# Side-chain requirements for a minibinder against a CAAX protease

A glycine lies in a helix at the centre of the binding site on the target, a CAAX protease. Having no side chain, it leaves the helix backbone exposed between leucine, isoleucine and tyrosine neighbours, while serines, lysines and an asparagine make the following turns more polar.

Target sequence: MKPFKDLEEQLDVLKDRNLAITNRERTLKYLLSNNYYNIINGYSKFFQIIDSDNYIEGVTFDEVASLYTFDKDIKRAILQSILEAEHHIKSITAHRFAEAYQNQQYAYLDTKNYDNDKILDVGYIISRLSKIVNYNKNKRGTSINHYYTNHKDVPIWVLTDYLEFGDTRNIIKNLPTSLQNKIAKDLVSFLKTNNPDFTGVFPPETMISFLKNINQTRNVCAHNNRLLNYNCTANSVYFSPIHDDFNLQDDDSRKSVYSTVVSLQCFISGEEFNRLWNTLRKKVRKLENKLKSVDINIINATLGFPNNWHRKEPRK

Starting binder sequence: DDDDKEEKKKLVKVVEEVIKQKPDVLGKSPELDKELEQFLKMAADGSTSLDTLKQEAVQILNSF

Backbone model:
């Protein structure tokens, strides 16, 4: 059990570790309103001597706090763009599913509407979707309740408002190939707004691999976990139309936050993507001006971004 | 093999979970005792292939 330390004791620990405190009262107020553990234990390592609790000479508390704030700010920006992508993919999936299985009540609960070679995964999805309907069908004020009681059917475009990102990916992954192709084709419009010269095919397996890493990154951002040094569990599929201009080759790692951001070109408009990219660029430039003791490219590398990418012109 | 045995076990669990949930959505209470018993017997039989068990699962899950 770690003993309680008041704010003054916390400050003394930091000073004993060679952290410069430029404004005592501001620092104490900041420590009160922002969990010491989250700031110091989460972000000090970037400013400490290797294998030591001691800070590199000249590092200030304000620099550590600036990195903490930066991580929060980029998580919010990335999460907003992932939610835009989620809205788009849910809408497209619902439309193409409903189009394919017209006039069938609860079509998403029918194993015949999925890839029967994947019956284990299909069964999990059907069980999950059934639970969502059962949970909400008698809850007054929900749209599921309205459709269940008034129409004897809960359409997929109503259901999608109750799905997590991972549920939507699991539905797509288990659809017949023909339906997966239609969904991927619809997403080509986003690809073209981000890459006007695109003329190829967007393969469903590539789409599904991108959604996996987007979902994992979404979970980090939503749970306010540290994004710096985060890597997804697997490489996303190499897709030259979006990767080559961002210097991501077939033999490069595609597990980073950077690779996930690049993959959003397939799921959000050019305007939405440029807004995300320029917001991230601005946040990195702002952090660079506040860091005196650590090269900004060390921070860029923790997210998988190229050296000095933030010094290039903003996207238009 | 051991991978098939594990997958058959997962398939039994999934069939049981769907039987618990899907009929309630549909407002039905199907009598599946014989079909489920036969499915469990097939799953326990070491000579039943994973593909055969998968086909039976599809039939059960679409019977209601």
């Amino acid at each position: 059990m770690k003993p309680f330390k008041d704010l003054e004791e916390q400050l003394d620990v930091l000073k004993d570790r060679n952290l410069a405190i430029t404004n005592r009262e501001r620092t104490l107020k900041y420590l009160l309103s922002n969990n010491y553990y989250n700031i110091i234990n989460g972000y000090s390592k970037f400013f400490q001597i290797i294998d030591s609790d001691n800070y590199i000479e000249g590092v200030t508390f304000d620099e550590v706090a600036s990195l903490y704030t930066f991580d929060k700010d980029i998580k919010r920006a990335i999460l907003q763009s992932i939610l835009e992508a989620e809205h788009h993919i849910k809408s497209i999936t619902a439309h193409r599913f409903a189009e394919a299985y017209q006039n069938q009540q609860y079509a998403y609960l029918d194993t015949k509407n999925y890839d029967n070679d994947k019956i284990l995964d299909v069964g999990y999805i059907i069980s999950r979707l059934s639970k969502i309907v059962n949970y909400n069908k008698n809850k007054r004020g929900t749209s599921i309740n309205h459709y269940y009681t008034n129409h004897k059917d809960v359409p997929i475009w109503v259901l999608t408002d109750y799905l997590e990102f991972g549920d939507t990916r699991n539905i797509i992954k288990n659809l017949p190939t023909s339906l997966q192709n239609k969904i991927a084709k619809d997403l080509v419009s986003f690809l073209k707004t981000n890459n006007p010269d695109f003329t190829g095919v967007f393969p469903p397996e590539t789409m599904i691999s991108f959604l996996k890493n987007i979902n994992q990154t979404r979970n980090v951002c939503a749970h306010n976990n540290r994004l710096l040094n985060y890597n997804c569990t697997a490489n996303s599929v190499y897709f030259s139309p979006i990767h080559d201009d961002f210097n991501l080759q077939d033999d490069d790692s595609r597990k980073s936050v950077y690779s996930t951001v690049v993959s959003l070109q397939c799921f959000i408009s050019g305007e939405e993507f440029n807004r995300l990219w320029n917001t991230l660029r601005k946040k990195v430039r702002k952090l660079e001006n506040k860091l005196k003791s650590v090269d900004i490219n060390i921070i860029n590398a923790t997210l998988g971004f190229p050296n000095n990418w933030h010094r290039k012109e903003p996207r238009k | 093999d051991d991978d098939d045995k594990e997958e058959k076990k997962k398939l039994v669990k999934v069939v049981e979970e769907v039987i618990k949930q899907k009929p309630d959505v549909l407002g039905k209470s199907p009598e599946l005792d014989k079909e489920l018993e036969q499915f469990l017997k097939m799953a326990a039989d070491g000579s039943t292939s994973l593909d055969t068990l998968k086909q039976e699962a599809v039939q059960i899950l679409n019977s209601f």

The binder has 64 residues, and every residue numbered above 100 here belongs to the target. Helix 1 of the binder crosses the glycine, G123, with V14 and V18, and runs from target L120 at one end to Y106 and K137 at the other. Binder helix 3 lies against target T111, K112 and I119. All structures and binding effects described here, however plausible, are computed predictions and not measurements.

## The C-terminal end of helix 1

The first variant combines D24E, V25I and V58I, which together are predicted to favor binding to the target. Binder I25 keeps the valine's contacts with Y106, L109, S130 and V133, and its extra carbon extends the packing to N134. I58 rests on I119 as the valine does, and position 24 retains its backbone hydrogen bond to K137. Nearby, binder E17 gains packing against K131. Fuller coverage of the largely hydrophobic patch around position 25 is a plausible cause, although the replacements cannot be credited separately. This variant becomes the running best.

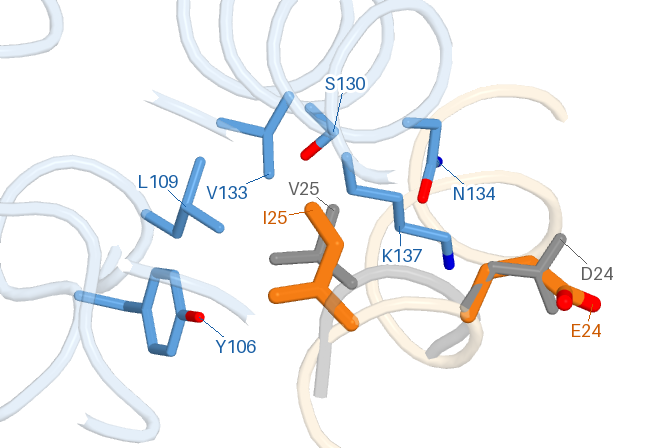
V25I and D24E, with old side chains in gray and new ones in orange, beside target Y106, L109, S130, V133, N134 and K137 in blue. In every panel, a dashed line is a polar contact in that particular model; the text counts only contacts that most of the models share.

With Q21R and E24K added, the binder is now expected to bind the target more readily. The arginine gives up the glutamine's side-chain hydrogen bond to N134, keeps the backbone one, and bonds to both the hydroxyl and the backbone of S127. Binder E17 also turns to S127, losing its salt bridge and packing with K131. K24 still holds K137 through its backbone, an interaction that needs no particular side chain. The new bonds around S127 may outweigh the cost of placing R21 against the positively charged K131, but the charge reversal at position 24 could also contribute. Both replacements are carried forward.

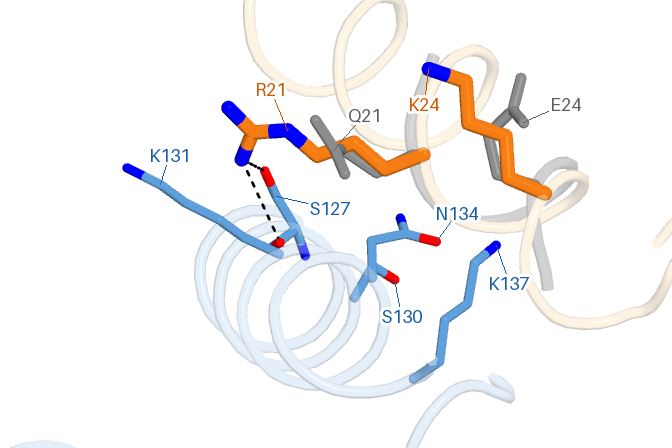
Q21R and E24K with target S127, S130, K131, N134 and K137.

Introducing R21Y, T52A and L61F lowers the binder's predicted affinity. The tyrosine lies against S130 and K131 without the arginine's hydrogen bonds to S127, and binder E17 recovers its salt bridge to K131. On helix 3, F61 reaches G123 but loses the leucine's backbone hydrogen bond to T111, while neighbouring N62 loses bonds to K112 and N116. Position 52 makes no lasting contact as either residue. The loss of polar contacts on either helix could account for the decline, and the running best is unchanged.

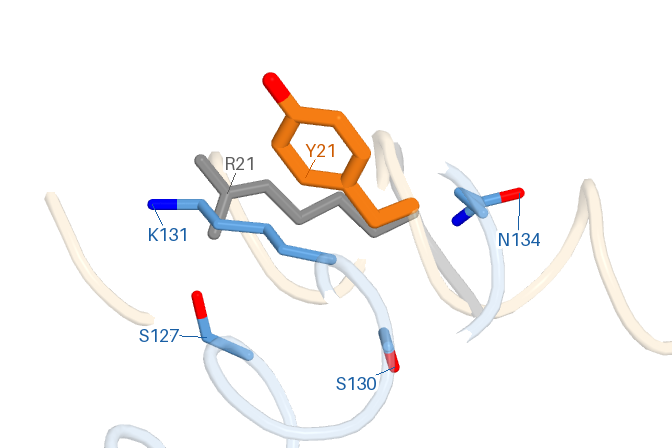
R21Y with target S127, S130, K131 and N134.

## The surface around G123 and L120

If V14F alone is applied to the running best, computed binding falls steeply. The valine fits against L120, G123 and Y124, whereas the phenylalanine variant cannot be placed on the target with confidence, so its contacts are unknown. The glycine probably lets the two helices approach so closely that there is room for a valine but not for an aromatic ring. V14 is retained.

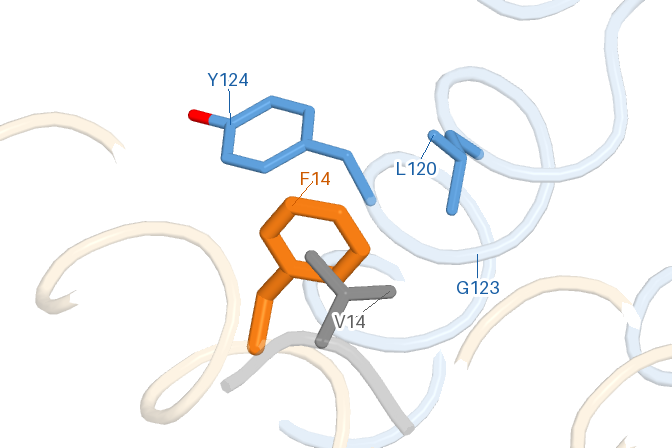
V14F with target L120, G123 and Y124.

E7D, near the start of helix 1, is predicted to disfavor binding. The glutamate leans on target L120, and the aspartate, with the same charge but one methylene fewer, has no stable contact with the target. Shorter reach would explain the lost contact, though not necessarily the outcome. Aspartate is also a poorer helix former than glutamate and may weaken this end of the helix. The replacement is dropped.

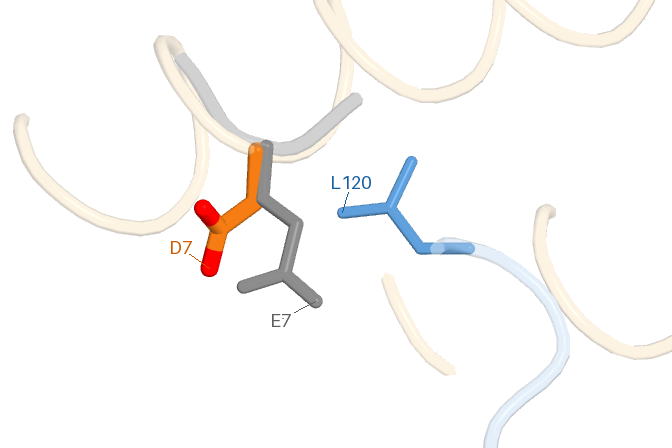
E7D with target L120.

## Helix 3 against T111 and I119

Carrying L61Y, the binder is modelled to bind the target far less readily. Like the earlier phenylalanine, the tyrosine touches T111, I119 and G123 but lacks the backbone hydrogen bond to T111. Binder N62 loses its packing and backbone bond with K112, and R21 exchanges its bond to the S127 backbone for simple packing on that serine. A ring pushed toward G123 may therefore disturb the seating of both binder helices. The running best keeps its leucine.

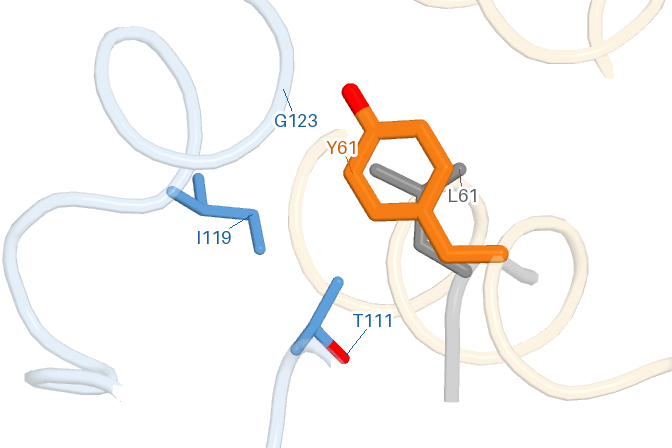
L61Y with target T111, I119 and G123.

Introducing K54R leaves predicted affinity about where it is. Both side chains lie against target I119, presumably because each offers an aliphatic stem beneath a positive tip. Binder E7 loses its contact with L120 at no evident cost, which suggests that this contact matters little in itself. The replacement is not adopted.

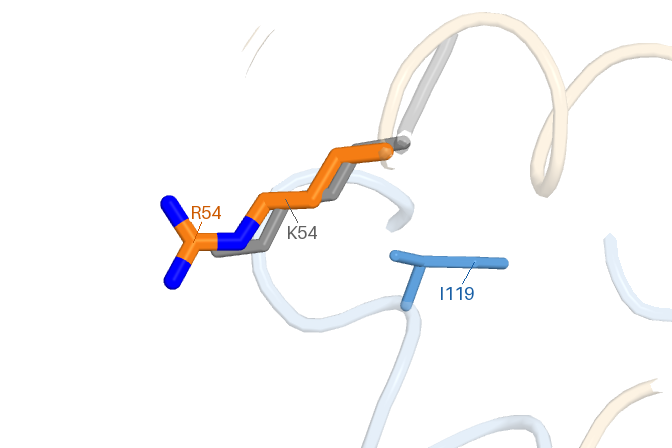
K54R with target I119.

## The two ends of helix 1

When E7D and K22H are applied together, predicted binding drops sharply. In the running best, binder K22 packs against L109 and donates a hydrogen bond to its backbone, while E7 touches L120. No reliable arrangement of the complex emerges for the variant. Histidine is shorter and less flexible than lysine and may fail to reach the L109 backbone. Since E7D alone does less harm, K22H probably adds to the damage, although it is not tested by itself. Neither replacement is kept.

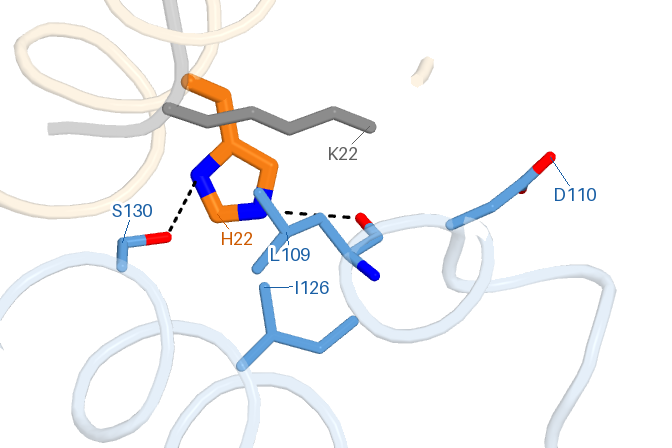
K22H with target L109, D110, I126 and S130.

P23G, late in helix 1, favors binding in the prediction. Neither proline nor glycine makes steady contact with the target. The differences appear on helix 3, where N62 gains a backbone hydrogen bond to T111 and L61 loses its packing on I119, and these do not clearly explain the gain. One possibility is that removing the rigid proline lets the neighbouring binder residues settle more comfortably on the target. This variant becomes the running best.

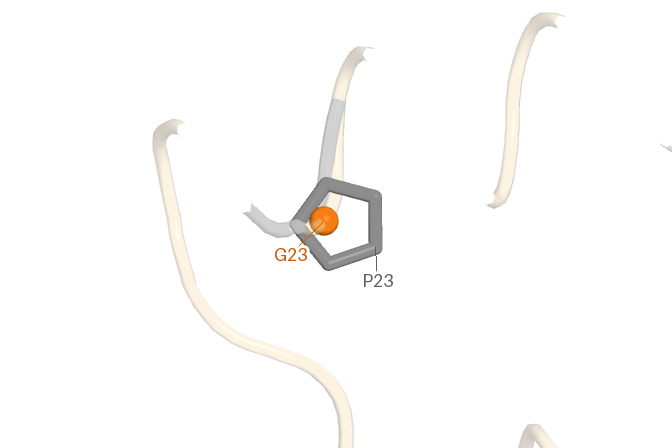
P23G in the binder, with no target residue near enough to be drawn.

With E7K in place, the binder is expected to bind the target much as before. The lysine has no persistent contact with L120 or any other target residue, so both the glutamate's packing and its negative charge appear dispensable. The earlier cost of aspartate may instead reflect helix stability, since lysine and glutamate both suit a helix well. The running best retains E7.

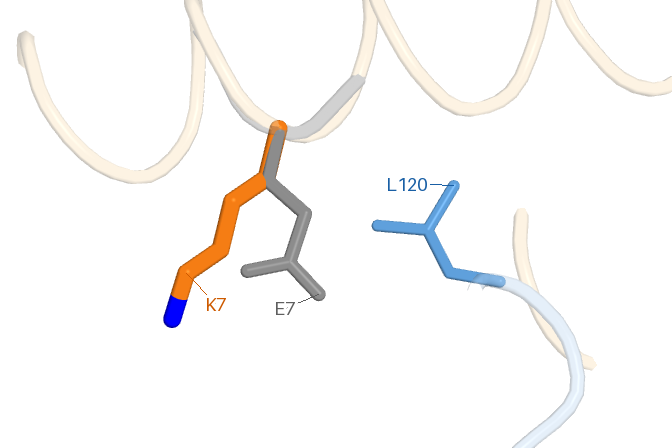
E7K with target L120.

## The hydrophobic patches at L109 and L120

Introducing I25M and K54L greatly lowers the computed affinity. The variant yields no trustworthy bound structure, so only the original contacts can be described: binder I25 sits among Y106, L109, S130, V133 and N134, and K54 rests on I119. A long, flexible methionine may fit the first patch less well than a compact, branched isoleucine, and leucine removes a charge that lysine and arginine share at position 54. Either could be responsible, and both are discarded.

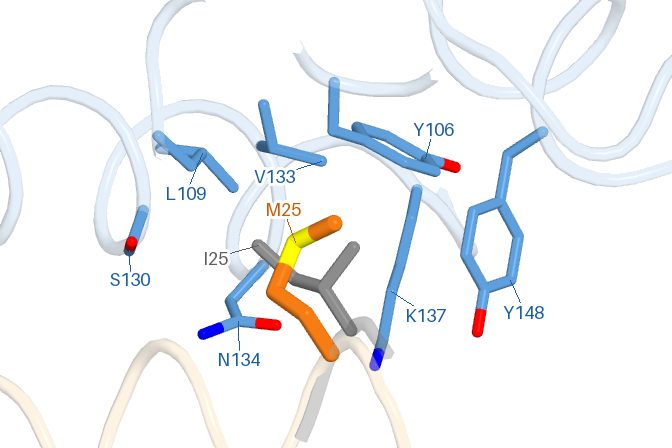
I25M with target Y106, L109, S130, V133, N134, K137 and Y148.

If K10P, I25V and L61A are applied, binding is predicted to go down markedly. P10 still touches L120, but proline lacks the amide hydrogen needed within a helix and is likely to distort it. V25 no longer reaches N134, and A61 keeps its packing on T111 without the backbone hydrogen bond. Binder E7 also leaves L120, I58 leaves N116, and N62 loses its backbone bond to T111. The effects of a strained helix and of smaller side chains cannot be separated here, and the running best stands.

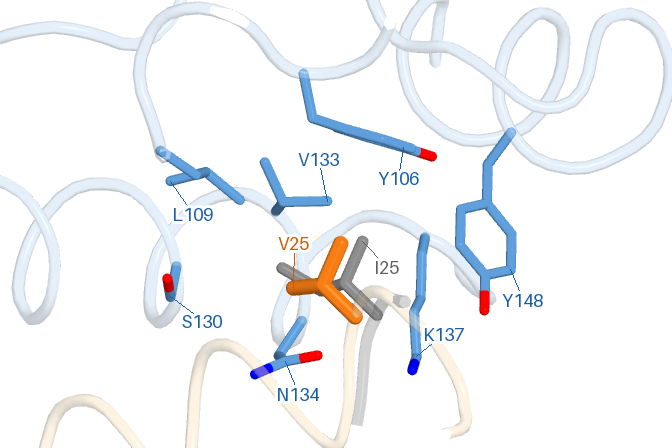
I25V with target Y106, L109, S130, V133, N134, K137 and Y148.

L11I, within the binding face of helix 1, is predicted to disfavor binding strongly. The leucine packs against L120, whereas the isoleucine only grazes Y124. Binder E7 loses L120 as well, and on helix 3, K54 leaves I119 and I58 leaves N116, while L61 regains I119. Because the two side chains are isomers, shape is the likely cause: branching next to the backbone may prevent position 11 from reaching L120 and shift the binder on the site. L11 stays.

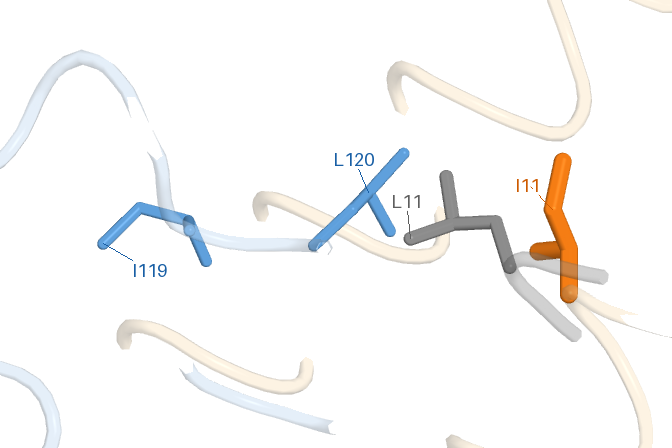
L11I with target I119 and L120.

## The polar contacts at S127 and T111

Given R21I and L61N, the binder is modelled to bind much less readily. I21 packs against S130 and K131 but makes none of the arginine's hydrogen bonds to S127 or N134. N61 bonds to T111 through its side chain in place of the leucine's backbone bond. Binder E7 and L11 both lose L120, and I25 loses L109. As in the variant containing R21Y, the salt bridge from E17 to K131 returns without rescuing the design. This is consistent with the S127 bonds being more valuable, although both variants also alter position 61. Neither replacement is carried forward.

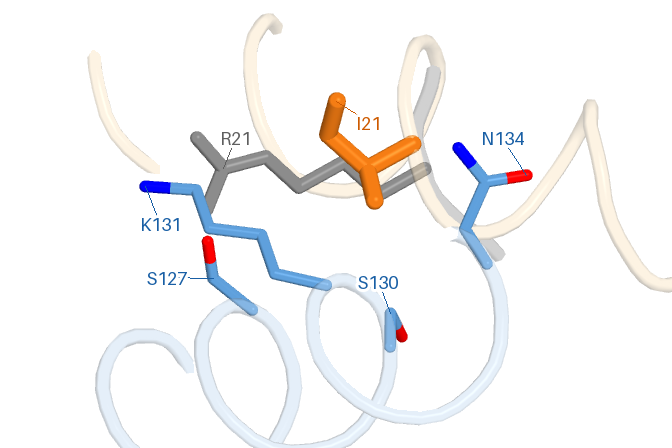
R21I with target S127, S130, K131 and N134.

## The interface as a whole

The best design overall is the variant that introduces P23G. It differs from the start by Q21R, P23G, D24K, V25I and V58I, and it is predicted to bind far better, with a confidently modelled interface.

Final binder sequence: DDDDKEEKKKLVKVVEEVIKRKGKILGKSPELDKELEQFLKMAADGSTSLDTLKQEAIQILNSF

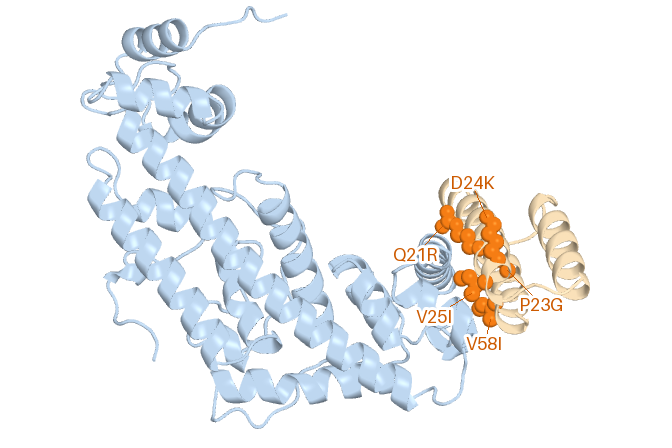
The whole final complex, with the target in pale blue, the binder in pale orange and the side chains that differ from the start as orange spheres.

The predictions favor a binder whose helix 1 presents closely fitted aliphatic side chains: leucine at position 11 on target L120, valines at 14 and 18 over G123, and isoleucine at 25 among Y106, L109 and V133. Long polar side chains complete this face, with E17 and R21 bonding to target S127 and K22 to the backbone of L109. Glycine is preferred to proline at 23. On helix 3, the favored arrangement has lysine or arginine at 54 and isoleucine at 58 against I119, with L61 and N62 holding the target at T111 and K112. The preferences at 21, 22, 25 and 58 rest on combined replacements and are less certain, while 17, 18 and 62 are supported by their contacts alone.

The predictions argue most directly against phenylalanine at 14, tyrosine at 61 and isoleucine at 11, and less strongly against aspartate at 7, where glutamate and lysine serve about equally. Proline at 10 and uncharged replacements for R21 appear only in poorer variants and are reasonable to avoid. Near the target's glycine, the modelled site favors compact aliphatic side chains over aromatic bulk.